The starting design is a 64-residue helical minibinder that rests its second, third and fourth helices against a nucleotide modification associated domain-containing protein from Burkholderiaceae. Every structure here, and every verdict on whether a mutation helps, harms or preserves binding, is computed rather than measured.

Target sequence: MNRIWRYVLATDAGMAPCVDNNMLTLSCCKPMIRKHAIPGDWVIAFAPKQYGIGRVAYVGQISEVLSLGEYEKRFRGRRDAIYRAKPGAMGEELVPLRKDYHEDGKSRARDRSGKNALIFEPFWYWGGTGIPARGEIADLAHYFVGQTTKRSTDETIAQLKEWVHMVTKPGIHGHPRTPLPRKRC

Starting design: MLTPEEEALLKILEYIVKHGTADEAMEMIFILVNEKGFSAEIIHAFFKKNRDQIAQEVLDDYEN

Computed backbone of the complex, before any changes:
Amino acid sequence: MNRIWRYVLATDAGMAPCVDNNMLTLSCCKPMIRKHAIPGDWVIAFAPKQYGIGRVAYVGQISEVLSLGEYEKRFRGRRDAIYRAKPGAMGEELVPLRKDYHEDGKSRARDRSGKNALIFEPFWYWGGTGIPARGEIADLAHYFVGQTTKRSTDETIAQLKEWVHMVTKPGIHGHPRTPLPRKRC
Amino acid sequence: MLTPEEEALLKILEYIVKHGTADEAMEMIFILVNEKGFSAEIIHAFFKKNRDQIAQEVLDDYEN
């Protein structure tokens, strides 16, 4: 049974999610979604409340789930492919590739704890300030904490699908709001 | 009103934010919310009461 994951996209700087090359991916930050989501699951990311409650930054359906190492191998050079797998004494190790983003141990541990990168198809990306939603979709912005699948039902999924297809075509309709922070997700 | 089981689970979370890691705390909160049915209000109340560094790290991830 497919689920809807909800979270707040506080920082939209082109890294988590990344929209380079007309692809929506999530490969760092948000370890609970990345760790537990499966192909077919939906993600709805809300803009922070300062831009208006119920504003949606992106929606996507997960088409693939890859380990961080396989993600980097497949998408070398992609901005958010920042951990390379190599053999180590204790099995596979993930070597960080960037010095300008998530250079600290805490950020790297959080990224690695999510285990996986997510690839979305189809997706709708509007940007970090989002677009307004109404009714049942806007109601999903209320009364949740963290990264959650609470209130996932077949009816809610059908409503989400109807809403996104009515609003715009799939694809990129905006751009990241802020410059890349060094440590923040 | 919390059941004895729910109170015990929150005590485990309290232990994790004092002695564990942020990753362990996030996993526990995920279980509480998504498997045990804890409301967002109970979790927010937990963060108001427990201001440990690990709890703040988790809250920063959730609100950012």

On binder helix 2, F30 lies against target W5, M32 and H36, E27 pairs with target K35, and N34 hydrogen-bonds to target T148 and T149. Helix 3 covers target F144 and V145. On helix 4, E57 and D61 form salt bridges with target K106 and R110, respectively. Mutations always refer to the binder, and each variant is built on the current lead, initially this design.

## Variant 1

Q: Binder E57 pairs with target K106, while D61 contacts target K30, R110 and Q147. If E57Q and D61M were made, would binding suffer?

A: Yes, predicted binding suffers greatly, and no reliable pose emerges. Removing two negative charges beside a basic surface is a plausible cause.

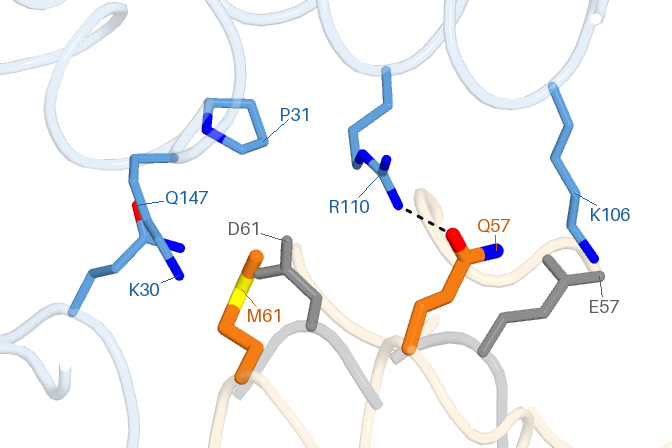
D61M and E57Q near target K30, K106, R110 and Q147, with old side chains gray, new ones orange and target residues blue. In every panel, a dashed line is a polar contact in that particular model; the text counts only contacts that most of the models share.

## Variant 2

Q: Binder F30 lies against target W5, M32 and H36, and E57 against target K106. How would F30R with E57W change the interaction?

A: It is predicted to weaken sharply, leaving the binder's placement uncertain. The pair puts a charge on a largely nonpolar patch and removes an acid beside a lysine; either could be costly.

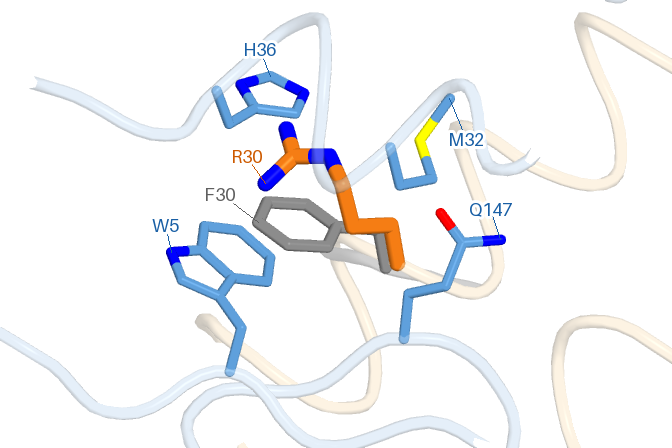
F30R, overlaid on the earlier pose, near target W5, M32 and H36.

## Variant 3

Q: Binder G37 grazes target K150, and the F38 backbone hydrogen-bonds to it. In what direction, if any, would G37E and F38W move binding?

A: Predicted binding stays about level, so the starting design remains the lead. Both contacts persist, though others shift. A backbone hydrogen bond probably depends little on the side chain.

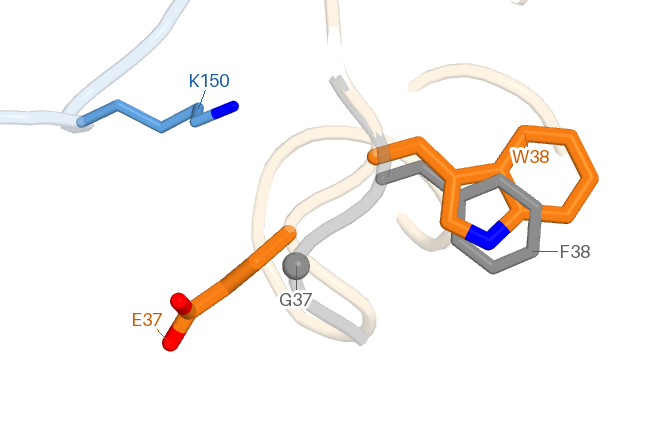
F38W and G37E beside target K150.

## Variant 4

Q: Binder H44 rests on target V145, D61 contacts target K30, R110 and Q147, and R51 and L59 have no lasting partners. Would a variant with H44K, R51K, L59K and D61E be preferred over the current lead?

A: Yes, it is predicted to bind far better, and all four mutations carry forward. E61 forms salt bridges with both target K30 and R110 and lies against target P31. K44 only brushes target F144, while K51 and K59 stay off the interface. Glutamate's extra methylene likely gives useful reach, although its effect is not isolated.

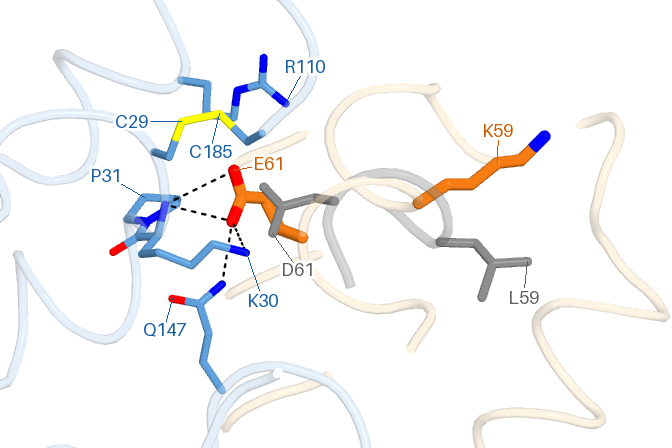
D61E and L59K with target K30, P31, R110 and Q147.

## Variant 5

Q: Neither binder L9 nor K36 touches the target consistently. Do L9F and K36P tend to improve or spoil binding?

A: They improve predicted binding, and both join the lead. F9 remains off the interface and P36 just grazes target K150, but binder V33 gains contacts with target V145 and T148. Proline may settle the loop after helix 2, though neither mutation's own contacts explain the gain.

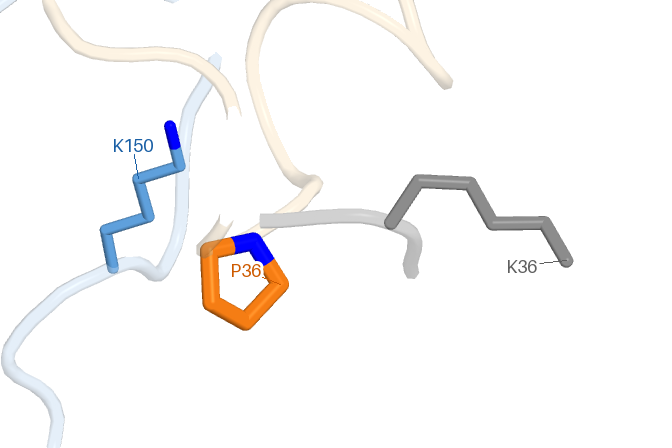
K36P near target K150, with the old binder overlaid on the new pose.

## Variant 6

Q: Binder A40 sits against target Y143 and F144, and K44 now touches target V145, near the like charge of target K49. Where does the A40L, K44N variant land relative to the current lead?

A: Below it in predicted binding. L40 keeps the same aromatic partners, while N44 escapes the charge repulsion but scarcely reaches target V145. Lost packing or leucine's bulk may outweigh that relief.

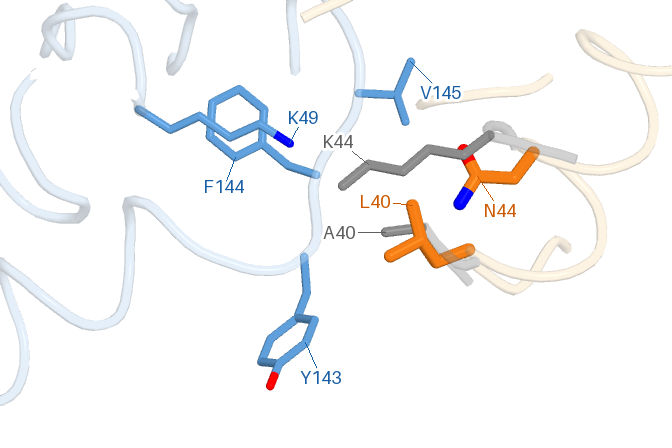
A40L and K44N near target K49, Y143, F144 and V145.

## Variant 7

Q: Binder F30 covers target W5, M32 and H36, and N34 hydrogen-bonds to target Q147, T148 and T149. Would binding suffer with F30H and N34H?

A: Yes, severely in the prediction, which finds no dependable pose. Histidine is more polar than phenylalanine and bulkier than asparagine, so it may suit neither site.

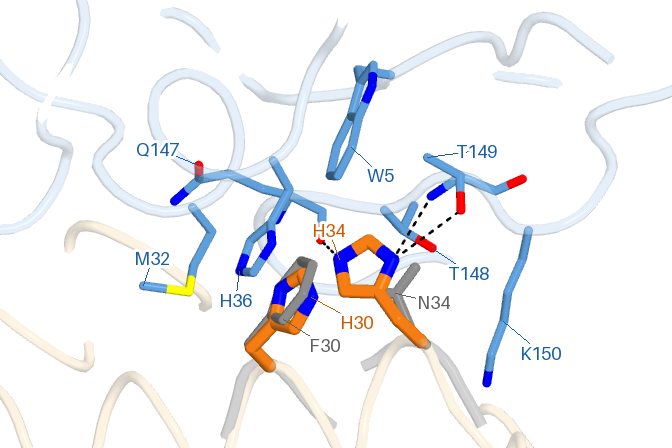
N34H and F30H among target W5, M32, H36, T148 and T149.

## Variant 8

Q: Binder P4 and Q56 lack stable contacts, F47 grazes target V145, and E61 bridges target K30 and R110. How would P4E, F47M, Q56E and E61D change the interaction?

A: They are expected to weaken it greatly. D61 keeps a salt bridge to target K30 but trades target R110 and P31 for G146 and Q147. The other new residues make little or no contact. The shorter acid is a likely contributor, though M47 could also disturb the binder's fold.

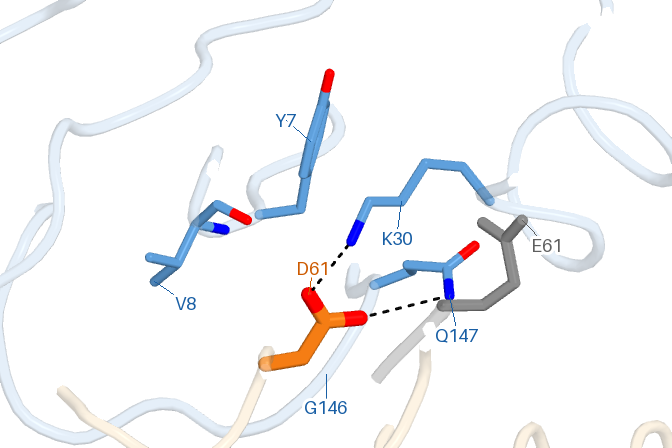
E61D near target K30, G146 and Q147, with the old binder overlaid on the new pose.

## Variant 9

Q: Binder N34 bonds to target Q147 through T149, and E61 pairs with target K30 and R110. Which way, if any, would N34E and E61H move binding?

A: Steeply downward in the prediction, with no trustworthy pose. Glutamate lacks asparagine's hydrogen-bond donor and histidine lacks a negative charge, so both polar networks may be disrupted.

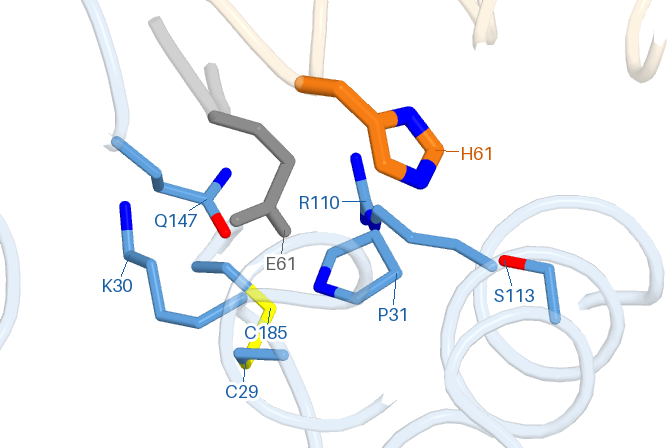
E61H near target C29, K30, P31 and R110.

## Variant 10

Q: Binder V33 touches target V145 and T148, and the E35 backbone bonds to target K150. E57 meets target K106 and R110, and E61 bridges target K30 and R110. Would V33F, E35R, E57R and E61Q together be preferred?

A: No, the current lead is predicted to bind far better, and the variant cannot be placed reliably. Replacing three acids, two with arginine, probably works against this positively charged site.

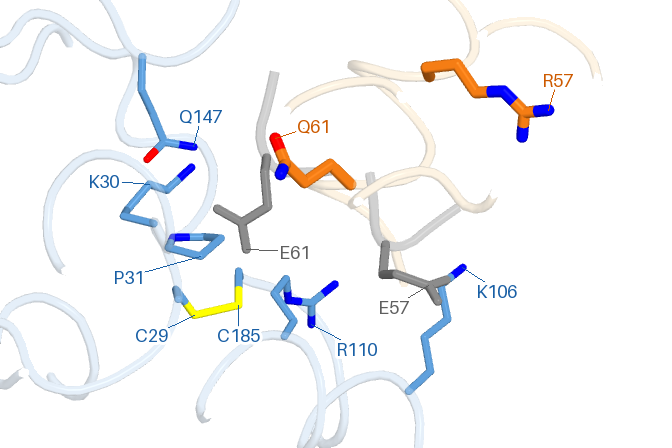
E61Q and E57R near target K30, K106 and R110.

## Variant 11

Q: Binder V33 contacts target V145 and T148, and E57 contacts target K106 and R110. D60 grazes target K30, R110 and R184, and N64 rests on target V8. Do V33Y, E57Q, D60Y and N64V improve or spoil binding?

A: They spoil predicted binding badly. Y33 spreads across target F144, V145, T148 and K150, and Y60 meets target R110 and C185, but Q57 loses target K106 and V64 leaves the interface. The added aromatic contact apparently fails to offset these losses and the removal of two acids.

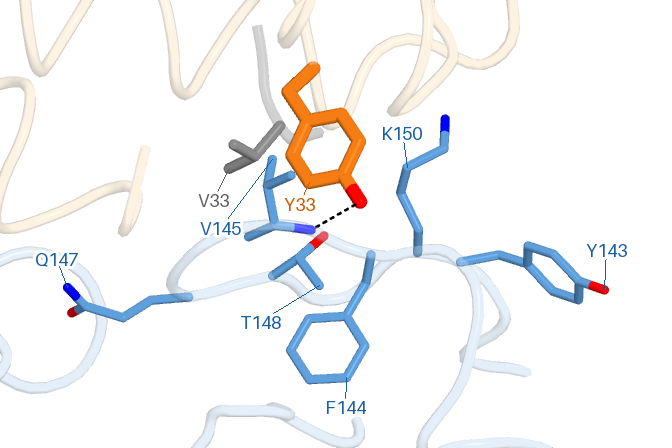
V33Y among target F144, V145, T148 and K150.

## Variant 12

Q: Binder V33 leans on target V145, while E61 fits among target C29, K30, P31, R110 and C185. Where does V33I with E61D land relative to the current lead?

A: Far below it, as computed. I33 still touches target V145, but its backbone bonds to target K150 instead of T148. D61 holds target R110 and P31 while losing K30, C29 and C185. As in variant 8, aspartate bridges only one of the two basic residues, suggesting that length matters, although V33I may share the blame.

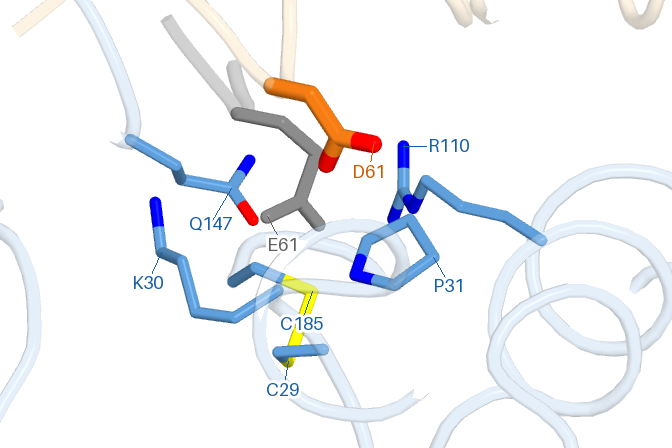
E61D among target C29, K30, P31, R110 and C185.

## Variant 13

Q: Binder A55 and Q56, at the entrance to helix 4, make no lasting target contact. If A55P and Q56E were made, would binding suffer?

A: No, predicted binding improves, and both mutations join the lead. Neither engages the target, but binder D60 gains a salt bridge to target R110 and contacts with target R184 and C185. Proline and an acid often suit a helix's start, so they may help position helix 4.

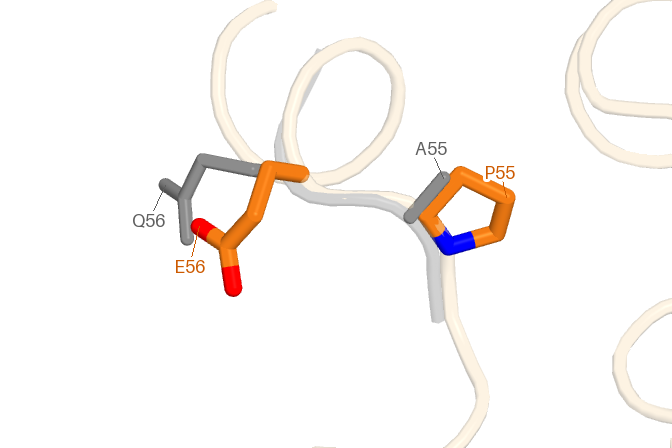
A55P and Q56E, with no target residue close enough to draw.

## Variant 14

Q: Binder N34 hydrogen-bonds to target Q147, T148 and T149, and E41 brushes target Y143. In what direction, if any, would N34A and E41A move binding?

A: Far downward, by prediction. A34 only skims target T148 and K150, and A41 has no stable partner. Alanine's side chain cannot hydrogen-bond, so losing the asparagine network is the likelier cause, though E41A also removes a charge.

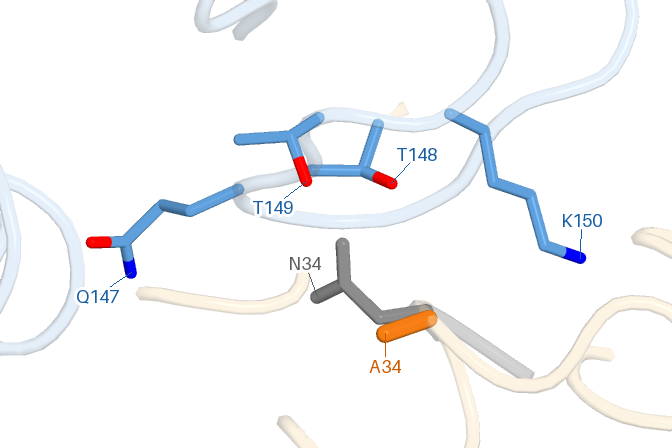
N34A beside target Q147, T148, T149 and K150.

## Variant 15

Q: Binder E27 touches target M32 and pairs with target K35, while P36 grazes target K150. Would the E27W, P36L variant be preferred for engaging the target?

A: No, the lead's modelled binding is much stronger. W27 lies across target P31, M32, K35 and H36 but forfeits the salt bridge. L36 makes no lasting contact, and nearby binder V33 and E35 lose contacts. Both the missing charge and a looser loop could contribute.

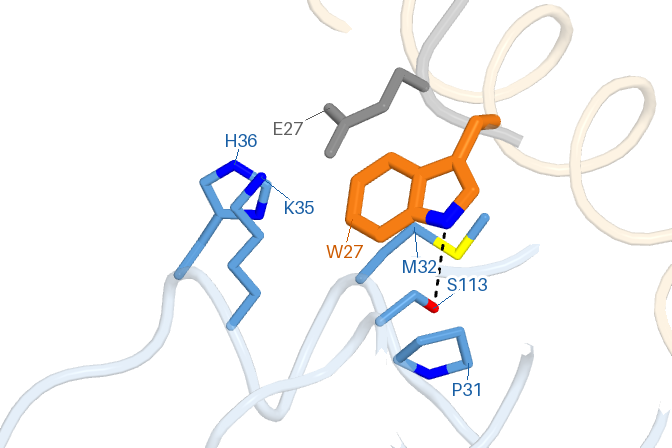
E27W against target P31, M32, K35 and H36.

## Variant 16

Q: Binder F30 covers target W5, M32 and H36, and Y62 lies along target V145, G146 and Q147. Do F30M and Y62S tend to improve or spoil binding?

A: They are predicted to spoil it severely, and no convincing pose results. Swapping two rings for a flexible chain and a small polar group probably removes important packing.

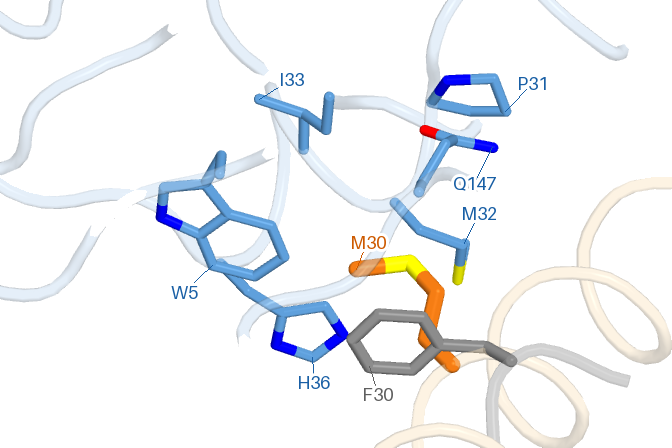
F30M, overlaid on the earlier pose, near target W5, M32 and H36.

## Variant 17

Q: Binder D60 contacts target R110, R184 and C185, and E61 bridges target K30 and R110. Where does D60L with E61M land relative to the current lead?

A: Far below it in predicted binding, with its placement unresolved. Neither hydrophobic replacement can form a salt bridge, which likely leaves the target's basic residues short of partners.

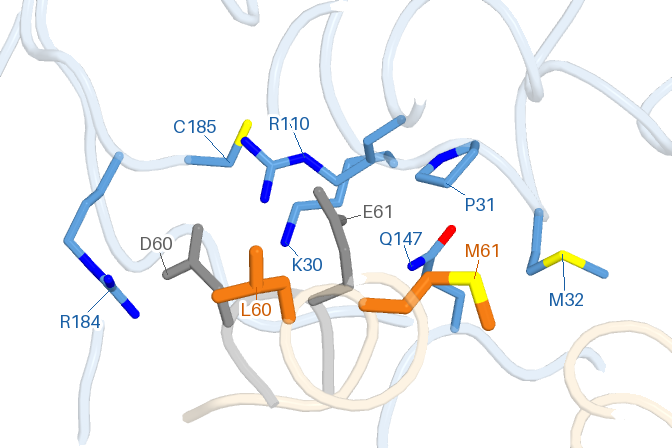
E61M and D60L near target K30, R110, R184 and C185.

## Variant 18

Q: Binder E27 pairs with target K35, I43 and K44 rest on target V145, and E61 bridges target K30 and R110. Would binding suffer with E27F, I43M, K44Q and E61Q?

A: Yes, a large loss is predicted, and there is no reliable pose to inspect. Removing two salt-bridging acids is a plausible reason, though the helix 3 mutations may add to it.

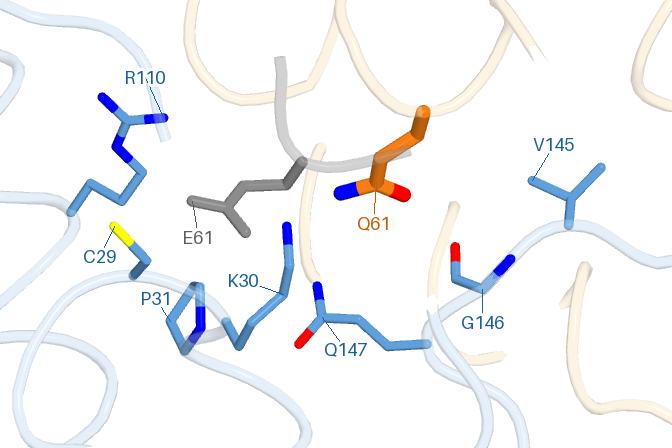
E61Q, overlaid on the earlier pose, near target K30, P31 and R110.

## What the target wants

The best design is variant 13, predicted to bind far better than the start, with a confidently modelled interface. It carries L9F, K36P, H44K, R51K, A55P, Q56E, L59K and D61E.

Final design: MLTPEEEAFLKILEYIVKHGTADEAMEMIFILVNEPGFSAEIIKAFFKKNKDQIPEEVKDEYEN

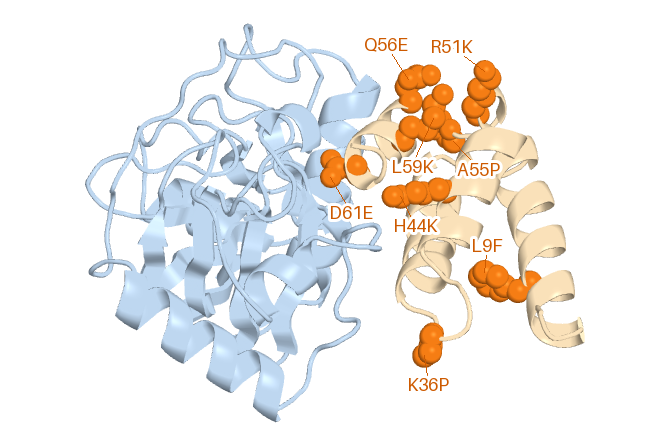
The final complex, with the target pale blue, the binder pale orange and side chains that differ from the start as orange spheres.

The predictions favor acids facing the target's basic residues. The clearest case is glutamate at binder position 61, which reaches both target K30 and R110; every variant that replaces it fares far worse, even with aspartate. Binder E57 and D60 add contacts around target K106, R110 and R184, and E27 pairs with target K35.

They also favor phenylalanine at binder position 30 against target W5, M32 and H36, and asparagine at 34 to hydrogen-bond with target Q147 through T149. Binder V33, A40, I43, K44 and Y62 supply packing along the target loop around V145, with compact side chains favored at 33 and 40. Prolines at binder loop positions 36 and 55 accompany predicted gains, perhaps by positioning their neighbors.

The predictions argue against neutralizing or reversing the interface acids, putting polar groups at 30, and trading salt bridges or hydrogen bonds for bulk. Because every variant combines mutations, these preferences are inferences from the overall pattern.